# Nanobody mutations at the surface of a response regulator

The target is a response regulator, or possibly one domain of it. The site spans helices and adjoining loops, and mixes charged side chains with exposed hydrophobic ones.

Target sequence: MTGDDIFKGKKILVVDDERDVLETLEELLDEFDIETASTFESAIELMESKAYDAAILDIMGVKGFDLLEIAAEKKIPVLMLTAHGLNPDNLVGSIKLGAKSYIPKEKMSEIDIYLKEVLIAQEKGIEKPGNWFARLGSFFDNRFGEGWKNKDKRFWEEFDRTFEVSKDELEKIM

Starting nanobody (VHH, 112 residues): EVQLVESGGGLVQAGGSLRLSCVASGIDISYEPMAWYRQPPGNERDWVATIGRFKKLYADSVKGRFTVSRDNAKNTLYLQMNSLEPEDTATYYCWDYNLNIWGQGTLVTVSS

The two are predicted to dock like this:
């Protein structure tokens, strides 16, 4: 079985209050079964009535952290995709509430890479898909400023240790 | 306008207790994911506790001593702090996950 075979038939929920973002994601992820929601209420209705293999959630405008908690409770892996919620506090908060990755909308053209990593990790039982943070490292350094991790130093020391283990595991099997 | 206002800080002796409050206005915090953070004098801020829709999470350093809760009728988040230690001395802040807004903080000083 090739890596592409595990992606066929995967159902992805995308929640964002901006129509053009939803349309762009539908185009970028056209190999997947995409369902969209533009409000918190419609996203909840979909998660209550249907099963999803993953969710891509904005933070702002849709109560994205509430949705993250609900998705995590239902064992739906979540990628956060955000522009106005892009800051170190929300990055840390996303991970603490169970997000699998945290992606700036500036990198939306590469969203399929991040989604596929989450789906592969889910299939293989790897709890933390390891590559997203390494790919975004220089972006976060530039956007958040040098030394941005110092505000949450204890958290980042633990995260960095576990991230390197998960990244190595994922690279060995991909 | 959304505001978070902390209160309840003060001077307390080691072994004592305090209850901090964070009153929210402009937003209904029922089921809202919220957190308490603290910043010891001259140090980096530390996460203390999170209260979400389904669960409460605590930093290891406060587990068993601190309890986060809320009163939806008063739109208020609480942090009950028991068995206080001098290392708990800090300015305590509440934070709203969805809006990324912080209160102004309330100072807790624990004397030996």

All structures are computed, so every effect on binding is a prediction rather than a measurement. Residues are numbered sequentially along each chain, not by an antibody scheme. Each variant is built on, and compared with, the best design so far.

## CDR2 and CDR3 around the target's Phe65 and Glu69

F54M is predicted to be very harmful. The binder's Phe54, in CDR2, lies against the target's helical residues Glu69, Ile70 and Glu73, whereas the methionine variant cannot be placed reliably. A rigid ring may cover this surface better than a flexible chain.

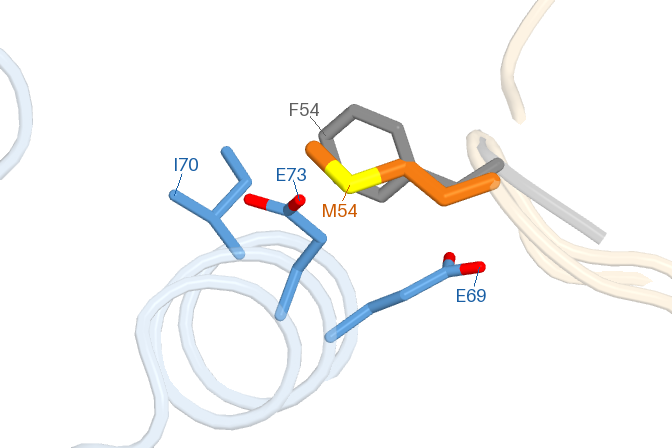
F54M beside target Glu69, Ile70 and Glu73, with the old side chain gray, the new one orange and target residues blue. These views use one predicted model apiece and draw its polar contacts as dashes; a bond that most other predictions lack is treated as absent in the text.

Together, R53L, K55E and Y97W are predicted to be strongly harmful. Originally, binder Arg53 forms a salt bridge with target Asp66, Lys55 grazes Glu69, and Tyr97 rests on Phe65, Gly93 and Leu97. The variant has no dependable pose. Making CDR2 more negative beside an acidic helix may contribute, but no mutation is isolated.

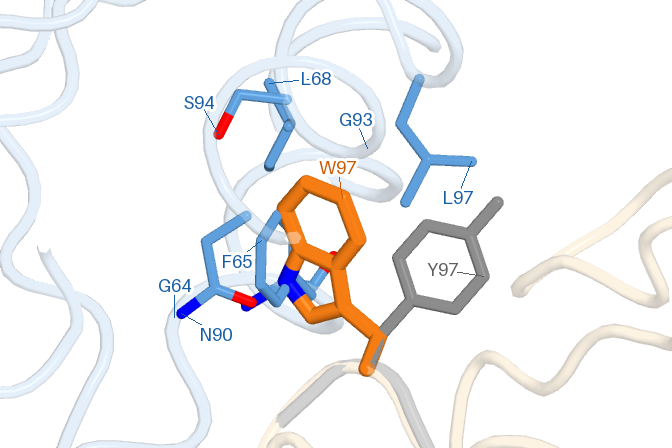
Y97W overlaid on the earlier pose, near target Phe65, Gly93 and Leu97.

In CDR3, N98V is predicted to be highly harmful. Binder Asn98 hydrogen-bonds to target Asp66 and to the backbone of Gly64 and Phe65. A valine side chain cannot form such bonds, which probably explains why no convincing complex emerges.

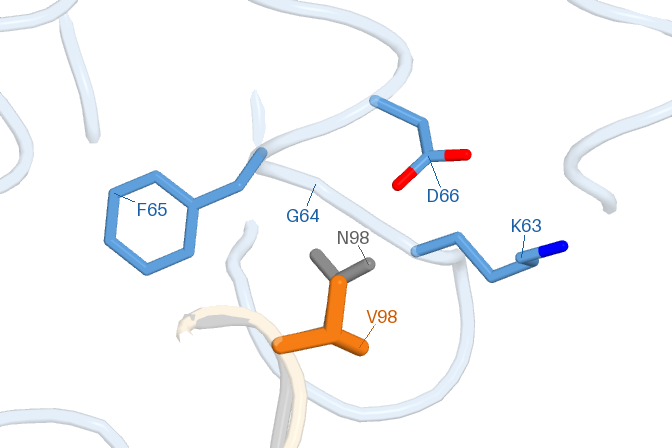
N98V overlaid on the earlier pose, beside target Lys63, Gly64, Phe65 and Asp66.

## The loops facing the target's Asp66

E32S is predicted to be helpful. Binder Glu32, in CDR1, holds a negative charge close to target Asp66, while serine hydrogen-bonds to it. Replacing repulsion with a polar contact is the likely benefit, and neighboring Pro33 also gains contact with target Leu97. E32S is carried forward.

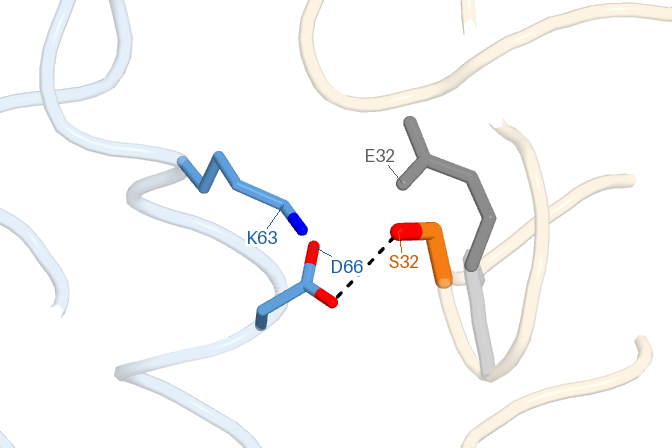
E32S with target Lys63 and Asp66.

The combination of Y31R, N98M and N100L is predicted to be very harmful. Binder Tyr31 and Asn100 only brush the target beforehand, but methionine removes the hydrogen-bonding amide of Asn98. That loss is a plausible cause, as with N98V, although the mutations are not separated and the new pose is uncertain.

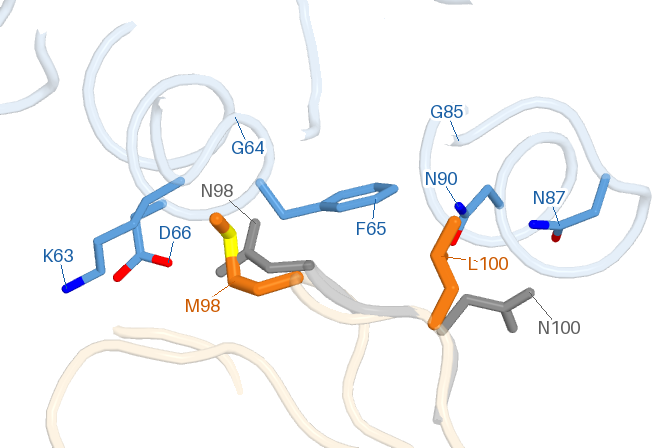
N98M and N100L overlaid on the earlier pose, near target Phe65, Asp66, Asn87 and Asn90.

Pairing Y31N with R53S is predicted to be severely harmful. Binder position 31 stays marginal. Ser53 keeps the backbone hydrogen bond to target Glu69 but loses arginine's salt bridge to Asp66 and its contact with Ile70, suggesting that serine is too short here.

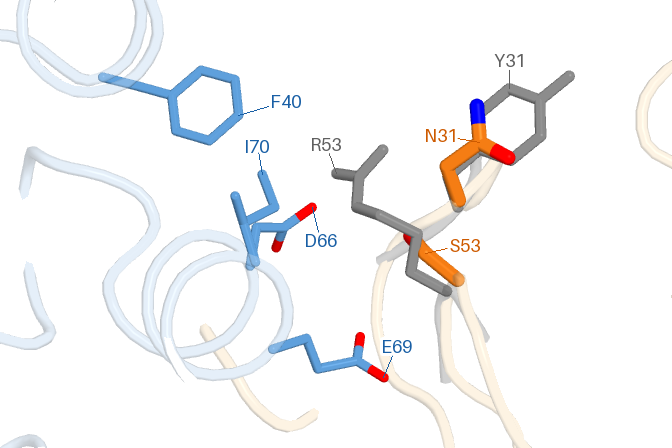
R53S and Y31N near target Asp66, Glu69 and Ile70.

A variant carrying R53M, K55E and W95N is predicted to be strongly harmful. Binder Met53 retains the contacts with target Glu69 and Ile70 but cannot form the Asp66 salt bridge. Position 55 loses a faint contact with target Lys96, and position 95 no longer rests on Asn90. Any of these losses could contribute.

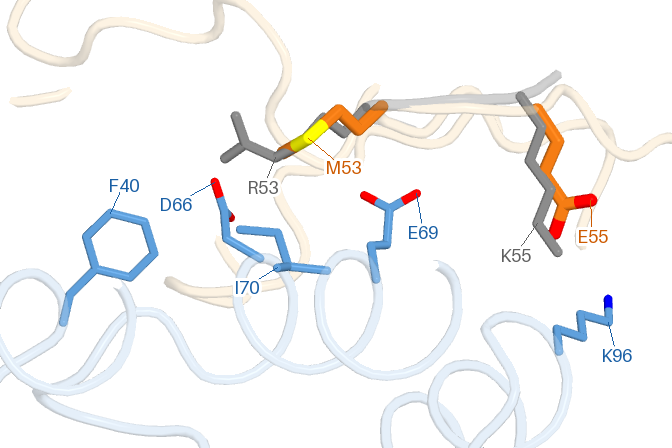
R53M and K55E near target Asp66, Glu69, Ile70 and Lys96.

## Contacts around the target's Asn90 and Leu97

W95K with N100H is predicted to be helpful. In CDR3, Lys95 replaces tryptophan's packing against target Asn90 with a hydrogen bond. His100 both bonds to and lies against target Asn87, which asparagine scarcely reaches. Polar partners appear to suit these two amides, even though binder Tyr97 loses contact with target Leu97. Both mutations join E32S in the best design so far.

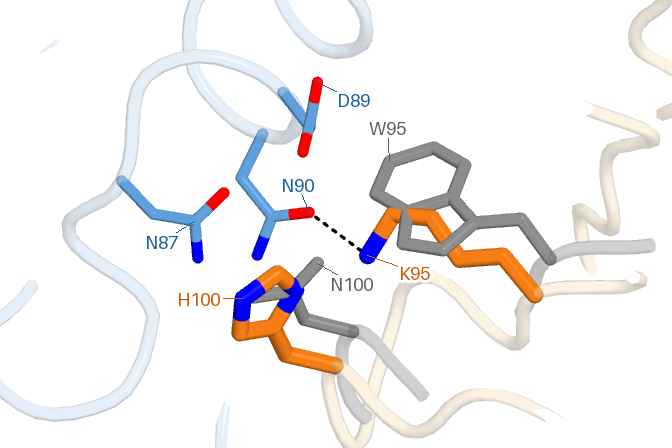
N100H and W95K with target Asn87, Asp89 and Asn90.

On its own, Y97W is predicted to be very harmful. The larger ring keeps target Phe65 and Gly93 and reaches Leu97, but the backbone hydrogen bond to Asn90 disappears. Binder Pro33, Tyr37 and Lys55 also lose contacts, while Phe54 gains one, suggesting that this design accommodates tryptophan at a cost elsewhere.

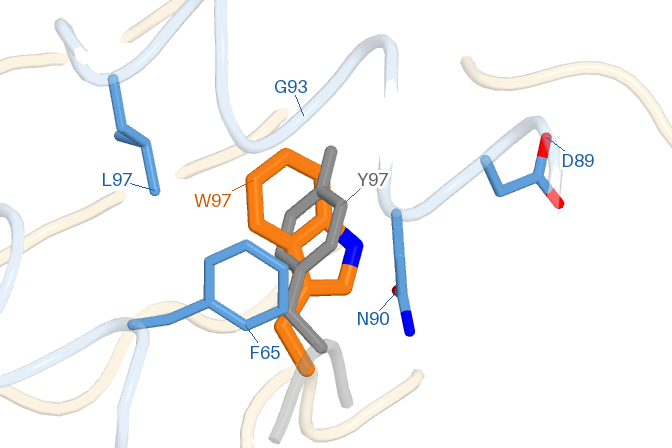
Y97W among target Phe65, Asn90, Gly93 and Leu97.

Introduced together, Y31H, S32I and R53L are predicted to be highly harmful. They remove the serine hydroxyl and the arginine charge that engage target Asp66, and no reliable pose remains. Hydrophobic replacements probably suit that carboxylate poorly.

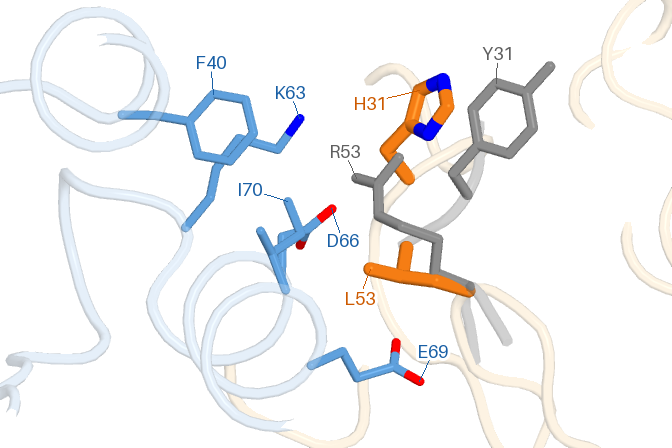
R53L and Y31H overlaid on the earlier pose, near target Asp66, Glu69 and Ile70.

Y97D is predicted to be severely harmful. The binder's tyrosine ring covers target Phe65 and Gly93, and with aspartate the placement becomes uncertain. A short, charged side chain is likely a poor match for this nonpolar patch.

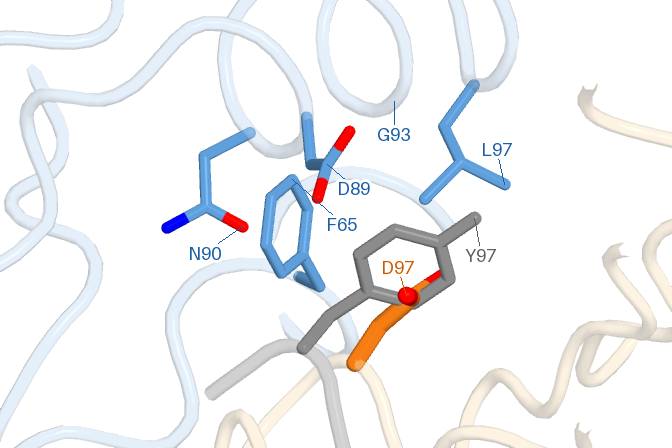
Y97D among target Phe65, Asp89, Gly93 and Leu97.

The combination of P33V, Y97W and H100Q is predicted to be helpful. Binder Val33 keeps proline's contacts with target Phe65 and Leu97 and trades packing against Asp66 and Glu69 for a backbone hydrogen bond to Asp66. Unlike proline, valine has a backbone NH to donate. Trp97 spans target Phe65, Gly93 and Leu97, while Gln100 leaves Asn87 to touch Met60 and bond to Asn90.

Elsewhere, binder Asp46 gains a salt bridge to target Lys151, and Phe54 and Lys55 form backbone bonds to Glu69. Arg53 loses its salt bridge, and Lys55 leaves target Lys96 and Leu97. Since Y97W alone fares badly, tryptophan seems to depend on one or both accompanying mutations. All three are carried forward.

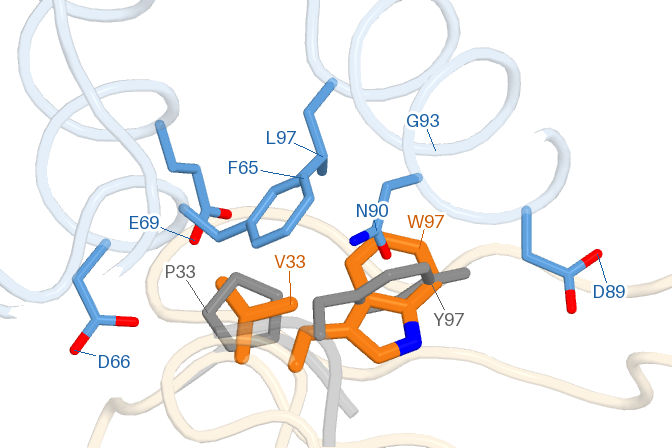
P33V and Y97W with target Phe65, Asp66, Gly93 and Leu97.

## CDR1 and its neighbors at the target's Phe65

V33G with R53L is predicted to be strongly harmful. Binder Gly33 keeps the backbone bond to target Asp66 but has no side chain to cover Phe65 and Leu97. Leu53 retains arginine's contacts and adds packing, yet the Ser32 hydrogen bond and Asp46 salt bridge disappear. Lost hydrophobic cover is one possible cause.

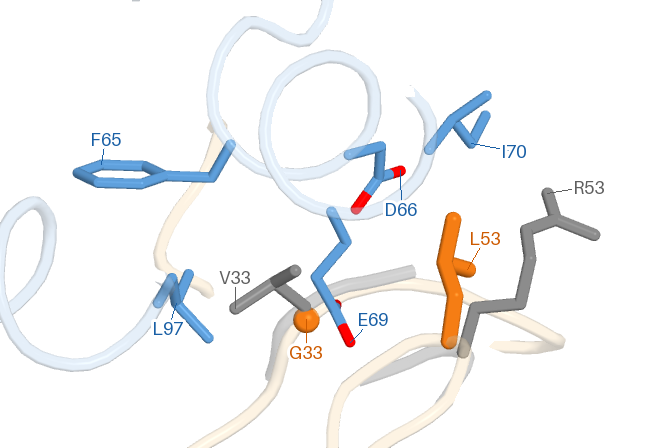
R53L and V33G near target Phe65, Asp66, Ile70 and Leu97.

Combining S32K and W97Y is predicted to be very harmful. Binder Lys32 touches target Asp66 without serine's hydrogen bond and brings a positive charge near Lys63. Tyr97 holds target Phe65 but loses Gly93 and Leu97. Repulsion and reduced packing may outweigh the new hydrogen bonds from binder Lys95 and Gln100.

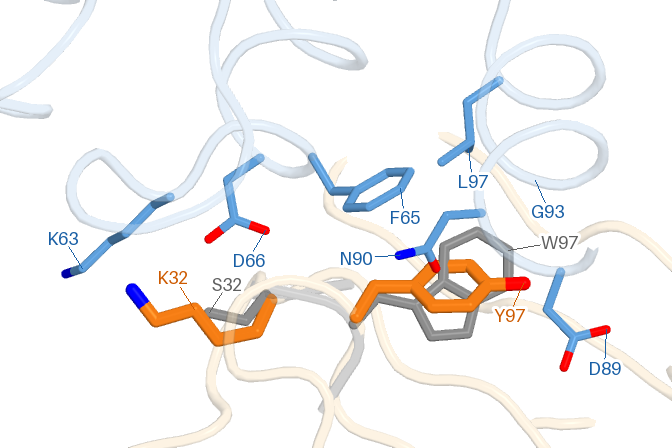
W97Y and S32K with target Lys63, Phe65, Asp66, Gly93 and Leu97.

V33K is predicted to be highly harmful. The binder's valine sits against target Phe65 and Leu97, where a long, charged side chain would probably be costly to bury. The lysine variant yields no trustworthy pose.

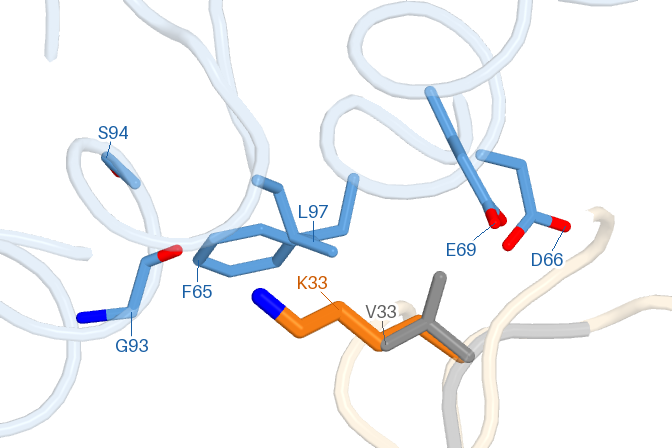
V33K overlaid on the earlier pose, near target Phe65, Asp66 and Leu97.

Together, V33P and L57N are predicted to be severely harmful. Binder Pro33 loses the backbone bond to target Asp66 and the contact with Leu97, while Asn57 only grazes Lys96, against which leucine rests. The Arg53 salt bridge returns, but the Phe54 and Lys55 backbone bonds to target Glu69 vanish, as does the bridge from binder Asp60 to target Arg154. Either mutation could be responsible.

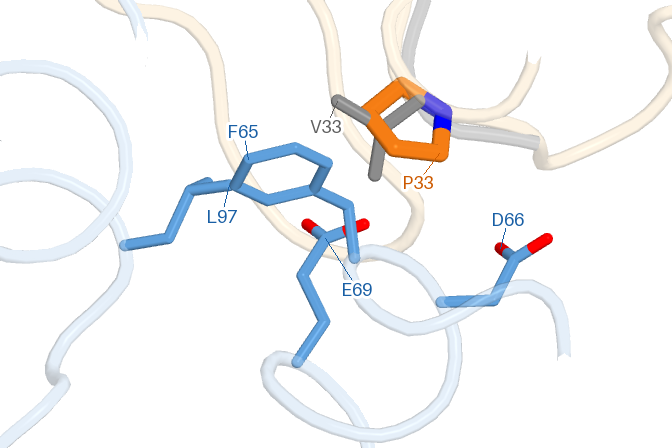
V33P beside target Phe65, Asp66, Glu69 and Leu97.

Y31K is predicted to be harmless, leaving the design about level. Both side chains merely skim target Asp66, which may explain the tolerance. Binder Val33 gains packing against Asp66, but the mutation is not carried forward.

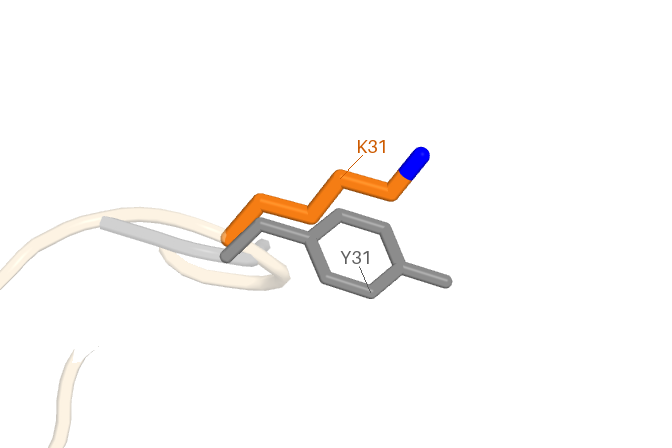
Y31K, with no target residue close enough to be drawn.

## The interface as a whole

The best design overall carries E32S, P33V, W95K, Y97W and N100Q. It is predicted to be far better than the starting nanobody, and its interface is modeled with confidence.

Final sequence: EVQLVESGGGLVQAGGSLRLSCVASGIDISYSVMAWYRQPPGNERDWVATIGRFKKLYADSVKGRFTVSRDNAKNTLYLQMNSLEPEDTATYYCKDWNLQIWGQGTLVTVSS

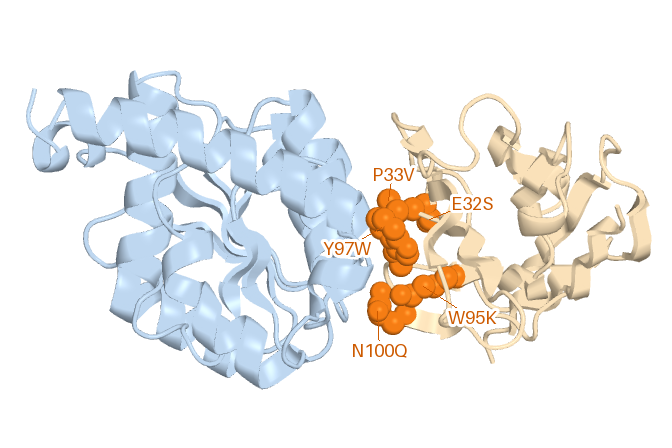
The whole complex, with the target pale blue, the binder pale orange and side chains that differ from the start as orange spheres.

The predictions favor hydrophobic cover over the target's Phe65, Gly93 and Leu97, supplied by valine at binder position 33 and an aromatic ring at 97. Tryptophan is favored there alongside Val33 and Gln100, but not alongside Pro33 and His100. Around target Asp66, they favor neutral hydrogen-bond partners: Ser32, the backbone of Val33 and Asn98, which also engages the target's backbone.

In CDR2, the favored residues are aromatic Phe54 against target Glu69, Ile70 and Glu73, and Arg53 beside it. Every variant replacing Arg53 fares badly, although none changes it alone and its salt bridge is absent from the best design. Polar residues at binder positions 95 and 100 are jointly favored near target Asn90, and framework Asp46 and Asp60 complement target Lys151 and Arg154.

The predictions argue against charged side chains at binder positions 33 and 97, glutamate and possibly lysine at 32, and nonpolar replacements for Asn98. Position 31, at the edge, tolerates lysine without a predicted gain.